Q: How does a small helical binder hold a surface of greasy side chains interspersed with charges and exposed backbone?

A: It must cover the hydrophobic parts while giving buried polar groups partners. That is the problem posed by this ArpU family transcriptional regulator from the Bacillus cereus group. All structures and binding changes here are computed, with no confirmation by measurement.

Q: Here is the target: MERQLTLLPAIDDKKVQKDLLDEDERKIVERKFLTNERVKDSDVYHDLLLKKTYFYEKKQSAVKLIATALGII

And the starting minibinder, our first template: SVSAFIRAMFRDRLRRNGARDSPRHLRMNAMLAALRARSMIRQAKEILAARGEPPPDAEGEPSPEMAAFLRRLFDRNITNFVRSIREEARRTLQ

Modelled complex:
């Protein structure tokens, strides 16, 4: 079976983004949740040069996707 | 490789915490494992450099000593990850 990618359903850009983390979501997760330090949210969005409202939107999206994958919700 | 070793530890911990295993969720877990490995390798390099020790060999399996070090570092970090996600999910979805 060498055409594994063609066996996947047609990829909707929006659906792919919902199933996995986009670039900003990955950066937030890495800086906030995958470190060994407690980090303030403001330190994260200042370091990533993200607006506060946009940061919380991306953080919420990432947490929901991860919690779903972890079976918490 | 050291990356593969760390990713295996992460995957096993998520499975023990009830992580779902649908193809979509397995892809998410693989992405998270890769991010965890990158962060932990950087942390390990910093700690070893401070001790005057060589960095982890990126290729091959880690020595027993390196594996024990990585396991200890991993155990320190992972409990906070799962707890933090659980706490944030409760807040965000209420």
């Amino acid at each position: 079976m060498e055409r594994q990618l063609t066996l996947l359903p047609a990829i909707d850009d929006k659906k792919v983004q919902k199933d996995l983390l986009d670039e900003d979501e990955r950066k937030i997760v890495e800086r906030k949740f995958l470190t060994n330090e407690r980090v303030k949210d403001s330190d994260v969005y200042h370091d990533l040069l993200l607006k506060k409202t946009y940061f919380y939107e991306k953080k919420q999206s990432a947490v929901k996707l991860i919690a779903t994958a972890l079976g918490i919700i | 490789s050291v990356s593969a070793f760390i990713r295996a530890m992460f995957r096993d911990r998520l499975r023990r915490n009830g992580a779902r295993d649908s193809p979509r969720h397995l892809r998410m877990n693989a992405m998270l494992a890769a991010l965890r490995a990158r962060s932990m390798i950087r942390q390990a390099k910093e700690i070893l450099a401070a001790r005057g020790e060589p960095p982890p060999d990126a290729e091959g399996e880690p020595s027993p000593e390196m594996a024990a070090f990585l396991r200890r570092l991993f155990d320190r970090n992972i409990t906070n990850f799962v707890r933090s996600i659980r706490e944030e999910a409760r807040r965000t979805l209420q």

What does the binder change Asn29Ala do to recognition of the target?

A: Predicted recognition is essentially the same. Asn29, in the binder's second helix, only grazes target Ala69, so alanine has little to lose. The template stays, as it does unless a design beats it.

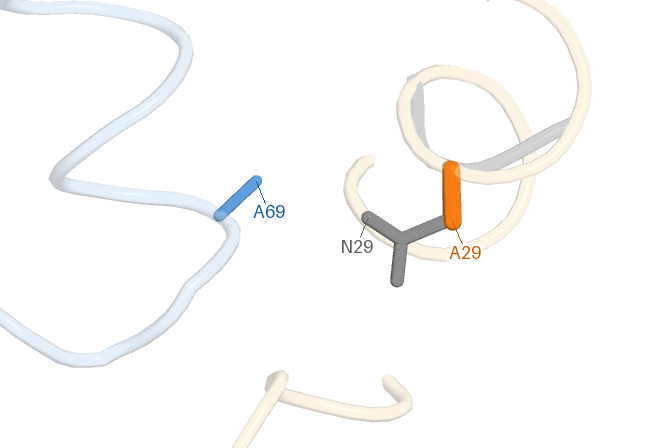
Asn29Ala beside target Ala69, with the old side chain gray, the new one orange and the target blue. In every panel, a dashed line is a polar contact in that particular model; only those that persist from model to model count as bonds in the text.

Q: Would Met31Val with Leu32Tyr make the binder better?

A: Probably not; it looks far worse. In the second helix, Val31 keeps methionine's contacts with target Leu20 and Leu21 but misses Arg26. Tyr32 loses leucine's contact with target Ile66, and the binder shifts. The ring may fit poorly, though either change could be responsible.

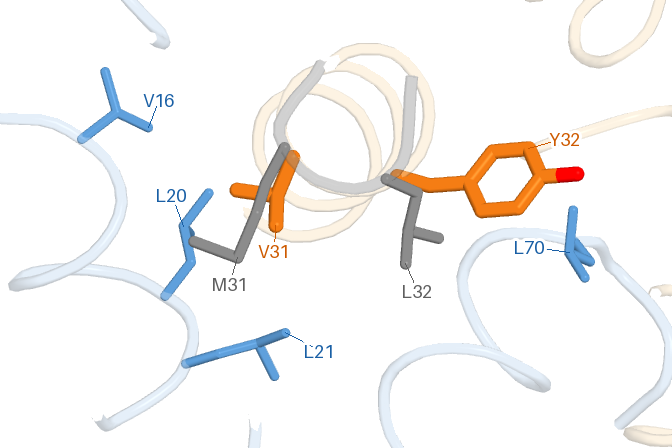
Met31Val and Leu32Tyr near target Val16, Leu20, Leu21 and Leu70, with the old binder overlaid on the new pose.

Q: Is the design with Arg20Glu and Leu32Val stronger or weaker than the template?

A: Much weaker, by prediction. Binder Arg20, in a loop, hydrogen-bonds to the backbone of target Thr68, Ala69 and Ile73. Glutamate, whose side chain cannot donate to carbonyls, loses them all. The shorter Val32 also hardly reaches target Ile66, so both changes are suspect.

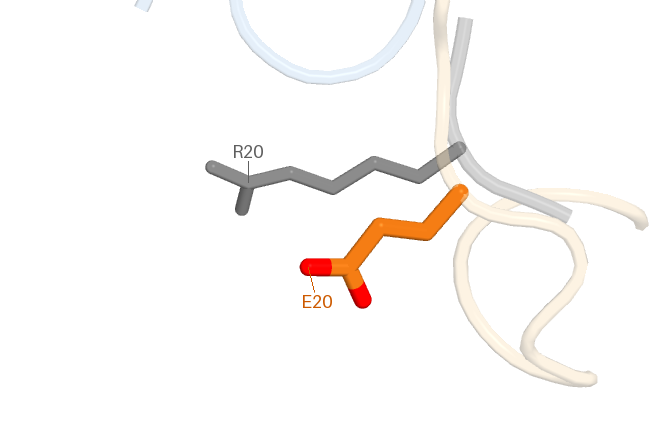
Arg20Glu, with the old binder overlaid on the new pose and no target residue near enough to draw.

Q: What affinity change is expected for Arg20His with Thr92Ile?

A: None to speak of is predicted. His20 retains the backbone bond to target Ala69 and contact with Gly71, but loses Thr68 and Ile73. In the third helix, Ile92 extends threonine's contact with target Gln60 to Val63 and Lys64, perhaps compensating.

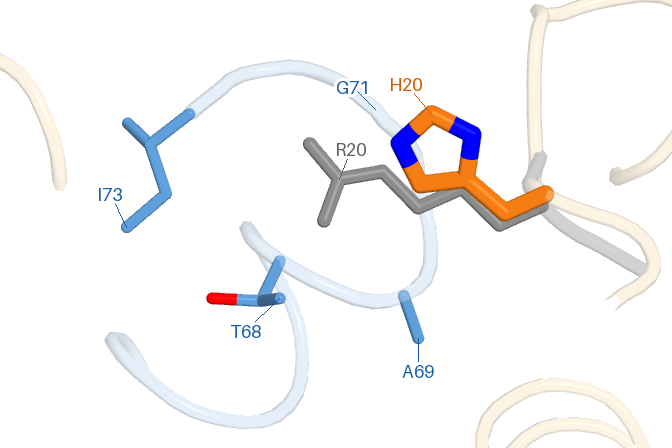
Arg20His with target Thr68, Ala69, Gly71 and Ile73.

Q: How does Met31Gln affect recognition?

A: Predicted recognition improves. Glutamine lies against target Leu20, Leu21 and Arg26 as methionine does, and adds a hydrogen bond to Leu21's backbone. Similar reach with a polar tip plausibly suits this spot. Binder Arg24 also gains bonds to target Gln17 and Lys18. This design becomes the template.

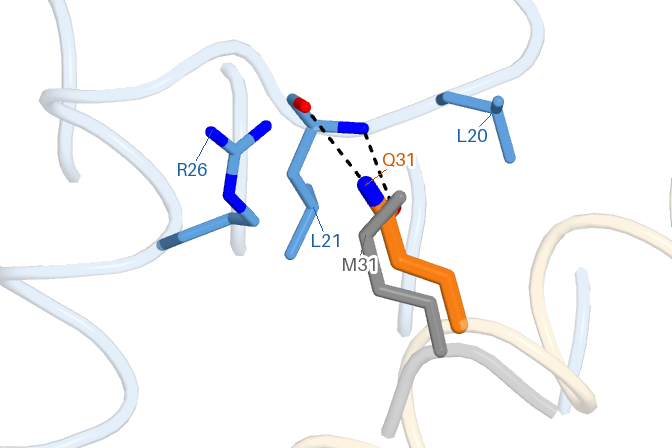
Met31Gln with target Leu20, Leu21 and Arg26.

Q: Would Gln31Lys with Asn77Asp be an improvement?

A: Probably not; it looks unchanged. Lys31 loses the bond to target Leu21 and only brushes Leu20 and Arg26. Position 77, in the third helix, skims target Asn36 either way. A new bond from binder Asn29 to target Ala69 may offset the loss, but glutamine's bond appears dispensable.

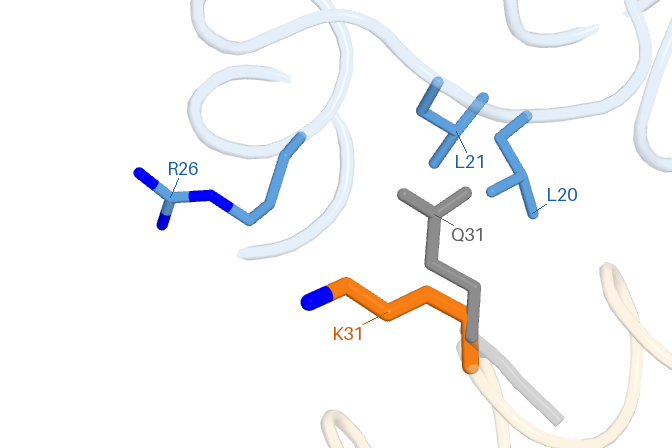
Gln31Lys with target Leu20, Leu21 and Arg26.

Q: Does Arg24Asp with Asn77Tyr bind more strongly or more weakly?

A: Far more weakly in the prediction. Arg24, early in the second helix, forms a salt bridge with target Asp19 and bonds to Gln17 and Lys18. Aspartate loses these and may be repelled by Asp19. Tyr77 reaches target Leu34, and the binder shifts; the two effects cannot be separated.

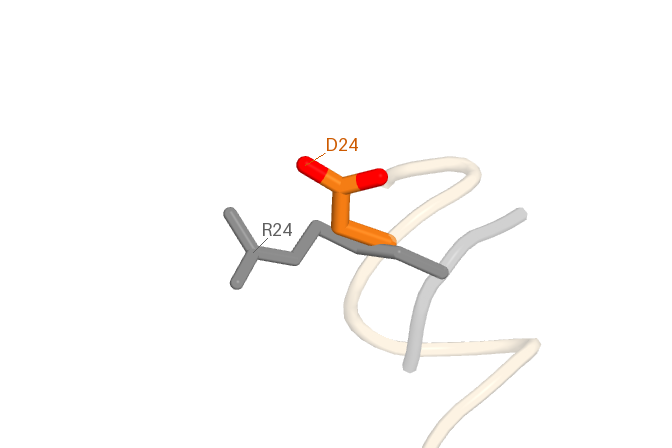
Arg24Asp, with the old binder overlaid on the new pose and no target residue within drawing range.

Q: What should Arg36Tyr with Phe74His do to affinity?

A: An increase is expected. In the second helix, Arg36 lightly touches target Phe33 and Leu34, and tyrosine brushes only Leu34. Position 74, in the third helix, makes no lasting target contact with either residue. Binder Phe81 newly meets target Ile66, but that also happens in weaker designs, so the contacts leave the gain unexplained. Both changes enter the template.

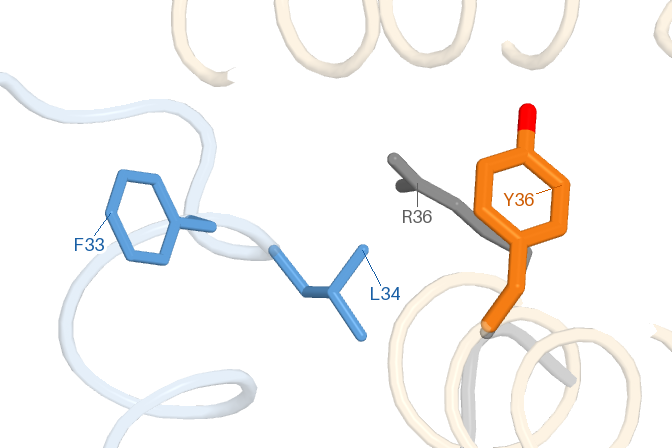
Arg36Tyr with target Phe33 and Leu34.

Q: How does recognition respond to Met28Phe with Arg86Gln?

A: It looks essentially the same in the model. Phe28, in the second helix, covers target Leu20, Leu21, Leu65 and Ala69 like methionine, and adds Ile66. This greasy patch apparently has room for a ring. In the third helix, Gln86 preserves arginine's contact with target Ile72.

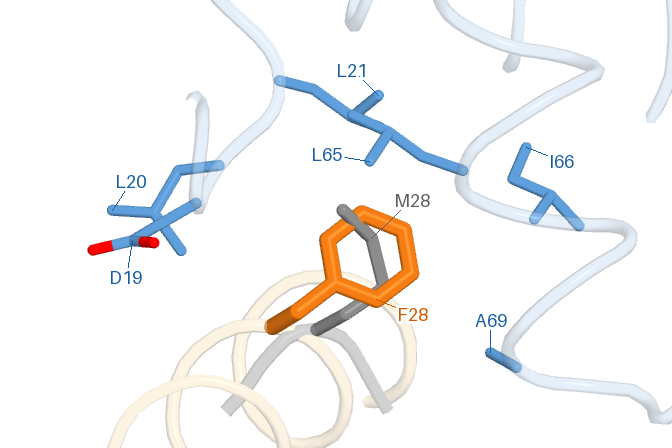
Met28Phe with target Asp19, Leu20, Leu21, Leu65, Ile66 and Ala69.

Q: Would Arg38Ile with Phe81Met help?

A: Probably not; the prediction is far worse. Ile38, in the second helix, cannot keep arginine's salt bridge to target Glu30. Met81, in the third, still meets target Phe33 and Leu34 but loses Ile66. Binder Arg20 also loses bonds to the target backbone. Either the missing charge or the missing ring could matter.

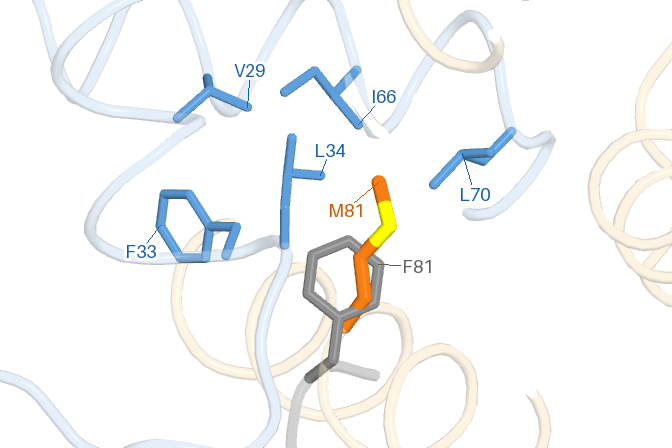
Phe81Met with target Val29, Phe33, Leu34, Ile66 and Leu70.

Q: Is the design with Leu14Ile and Arg91Glu stronger or weaker?

A: Neither; it is predicted to be about on par. Ile14, in the first helix, supplies the same hydrophobic contact with target Leu70. The charge reversal at 91, in the third helix, is probably tolerated because neither residue steadily engages the target.

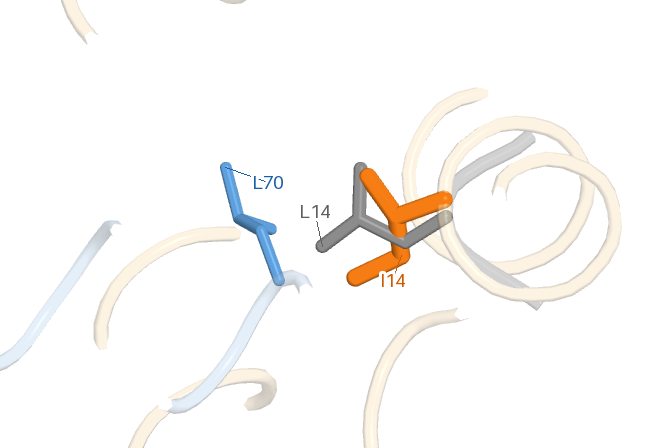
Leu14Ile beside target Leu70.

Q: What affinity change is expected for Leu93Gln?

A: Essentially none is predicted. Leu93, near the end of the third helix, rests against target Lys64, while glutamine merely grazes Ile73. That peripheral contact seems to contribute little.

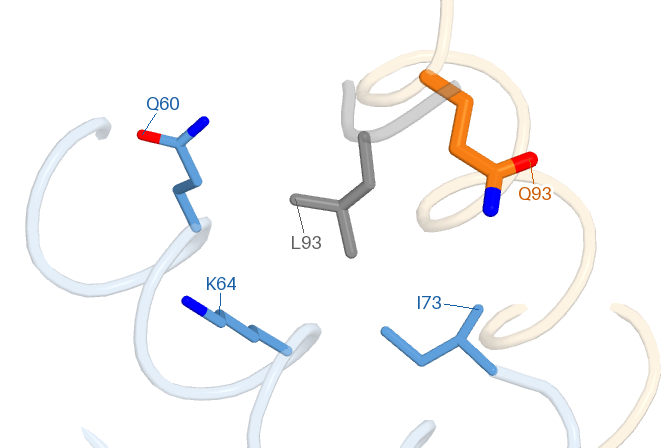
Leu93Gln with target Gln60, Lys64 and Ile73.

Q: What does Leu35Met do to recognition?

A: Predicted recognition hardly moves. Leu35, in the second helix, lies against target Arg26 and Glu30. Flexible methionine also reaches Leu21, Val29 and Leu34, but touching more residues brings no evident benefit.

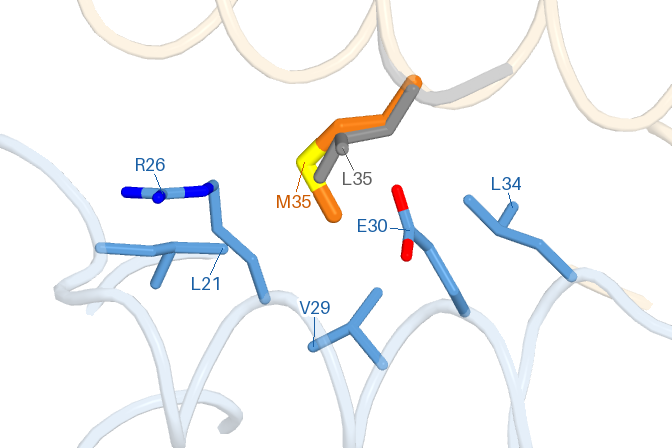
Leu35Met with target Leu21, Arg26, Val29, Glu30 and Leu34.

Q: Would Gln31Arg with Glu88Lys make a better binder?

A: Probably not; it looks far worse, and the model cannot place the binder reliably. In the template, Gln31 bonds to target Leu21, while Glu88, in the third helix, meets target Phe33 and Val63 and pairs with Lys59. Lysine at 88 could turn that attraction into repulsion, though the bulky Arg31 may also contribute.

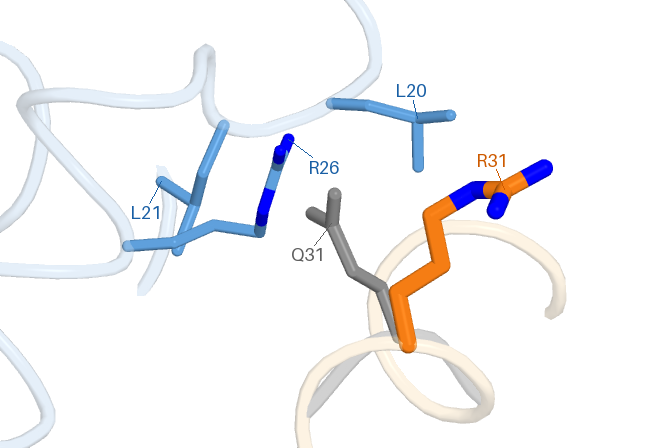
Gln31Arg overlaid on the earlier design's pose, with target Leu20, Leu21 and Arg26.

Q: Is Ile85Val with Ala89Gln stronger or weaker than the template?

A: Weaker, as modelled. In the third helix, Val85 keeps target Ile66 and Ala67 but trades Phe33 for Leu70 and Ile72. Gln89 presses against target Val63, Ala67 and Ile73, which alanine only skims. Binder Arg20 loses bonds to target Thr68 and Ala69, so the redistributed bulk may disturb the fit.

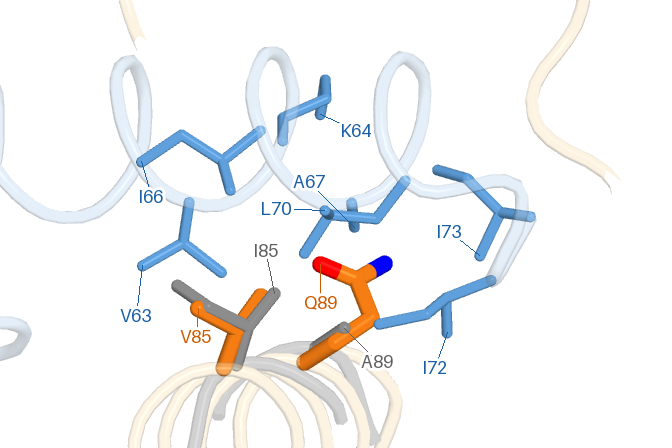
Ile85Val and Ala89Gln with target Val63, Lys64, Ile66, Ala67, Leu70, Ile72 and Ile73.

Q: How should Asn29Gln with Lys45Ala affect affinity?

A: No real change is expected. The longer Gln29 turns a glancing contact into a hydrogen bond with target Ala69's backbone, perhaps only replacing one with water. Position 45, farther along the second helix, holds no steady contact before or after.

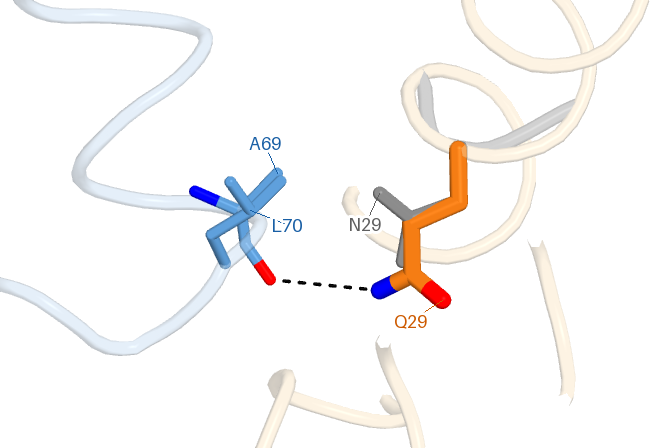
Asn29Gln with target Ala69 and Leu70.

Q: How does Asn29Ala with Leu35Lys affect recognition?

A: Predicted recognition suffers badly. Ala29 gives up faint contacts with target Ala69 and Leu70, but that change alone is neutral in the starting binder, which points to Lys35. Lysine keeps leucine's contacts and gains a salt bridge to target Glu30, yet burying its charge beside target Arg26 may cost more.

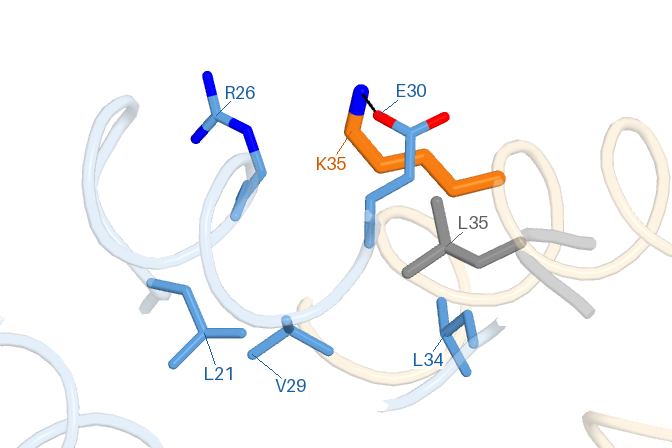
Leu35Lys with target Leu21, Arg26, Val29, Glu30 and Leu34.

Q: Which design is best overall?

A: The one carrying Met31Gln, Arg36Tyr and Phe74His. It is predicted to bind far better than the start, with a confidently modelled interface.

Its sequence is: SVSAFIRAMFRDRLRRNGARDSPRHLRMNAQLAALYARSMIRQAKEILAARGEPPPDAEGEPSPEMAAFLRRLHDRNITNFVRSIREEARRTLQ

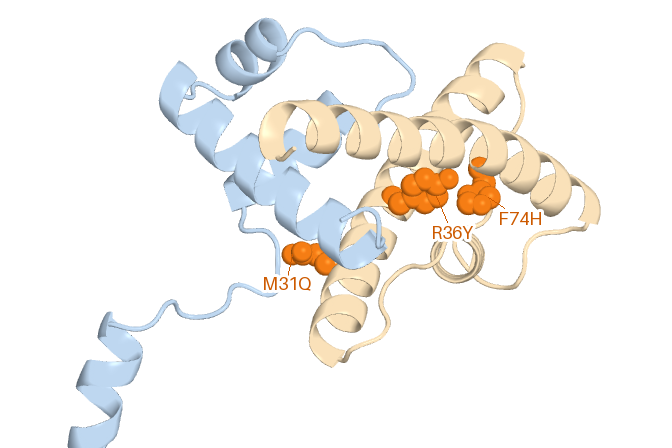
The final complex, with the target pale blue, the binder pale orange and side chains that differ from the start as orange spheres.

Q: What does this target want from a binder?

A: The predictions favor a hydrophobic core: binder methionine or phenylalanine at 28, leucine or methionine at 35, and Leu32, Phe81 and Ile85, covering the target from Leu20 and Leu21 to Phe33, Leu34 and Ile66. Around it, they favor Gln31 and Arg20 against exposed target backbone, with binder Arg24, Arg38 and Glu88 opposite target Asp19, Glu30 and Lys59. Tyr36 and His74 help as a pair, for unclear reasons, while binder positions 29, 45, 91 and 93 look permissive.

They disfavor lysine at 35, acids at 20 or 24, lysine at 88, removing the charge at 38, and reshaping 32, 81 or 85, although this evidence comes from paired changes. Extra contacts or hydrogen bonds alone do not reliably improve predicted binding.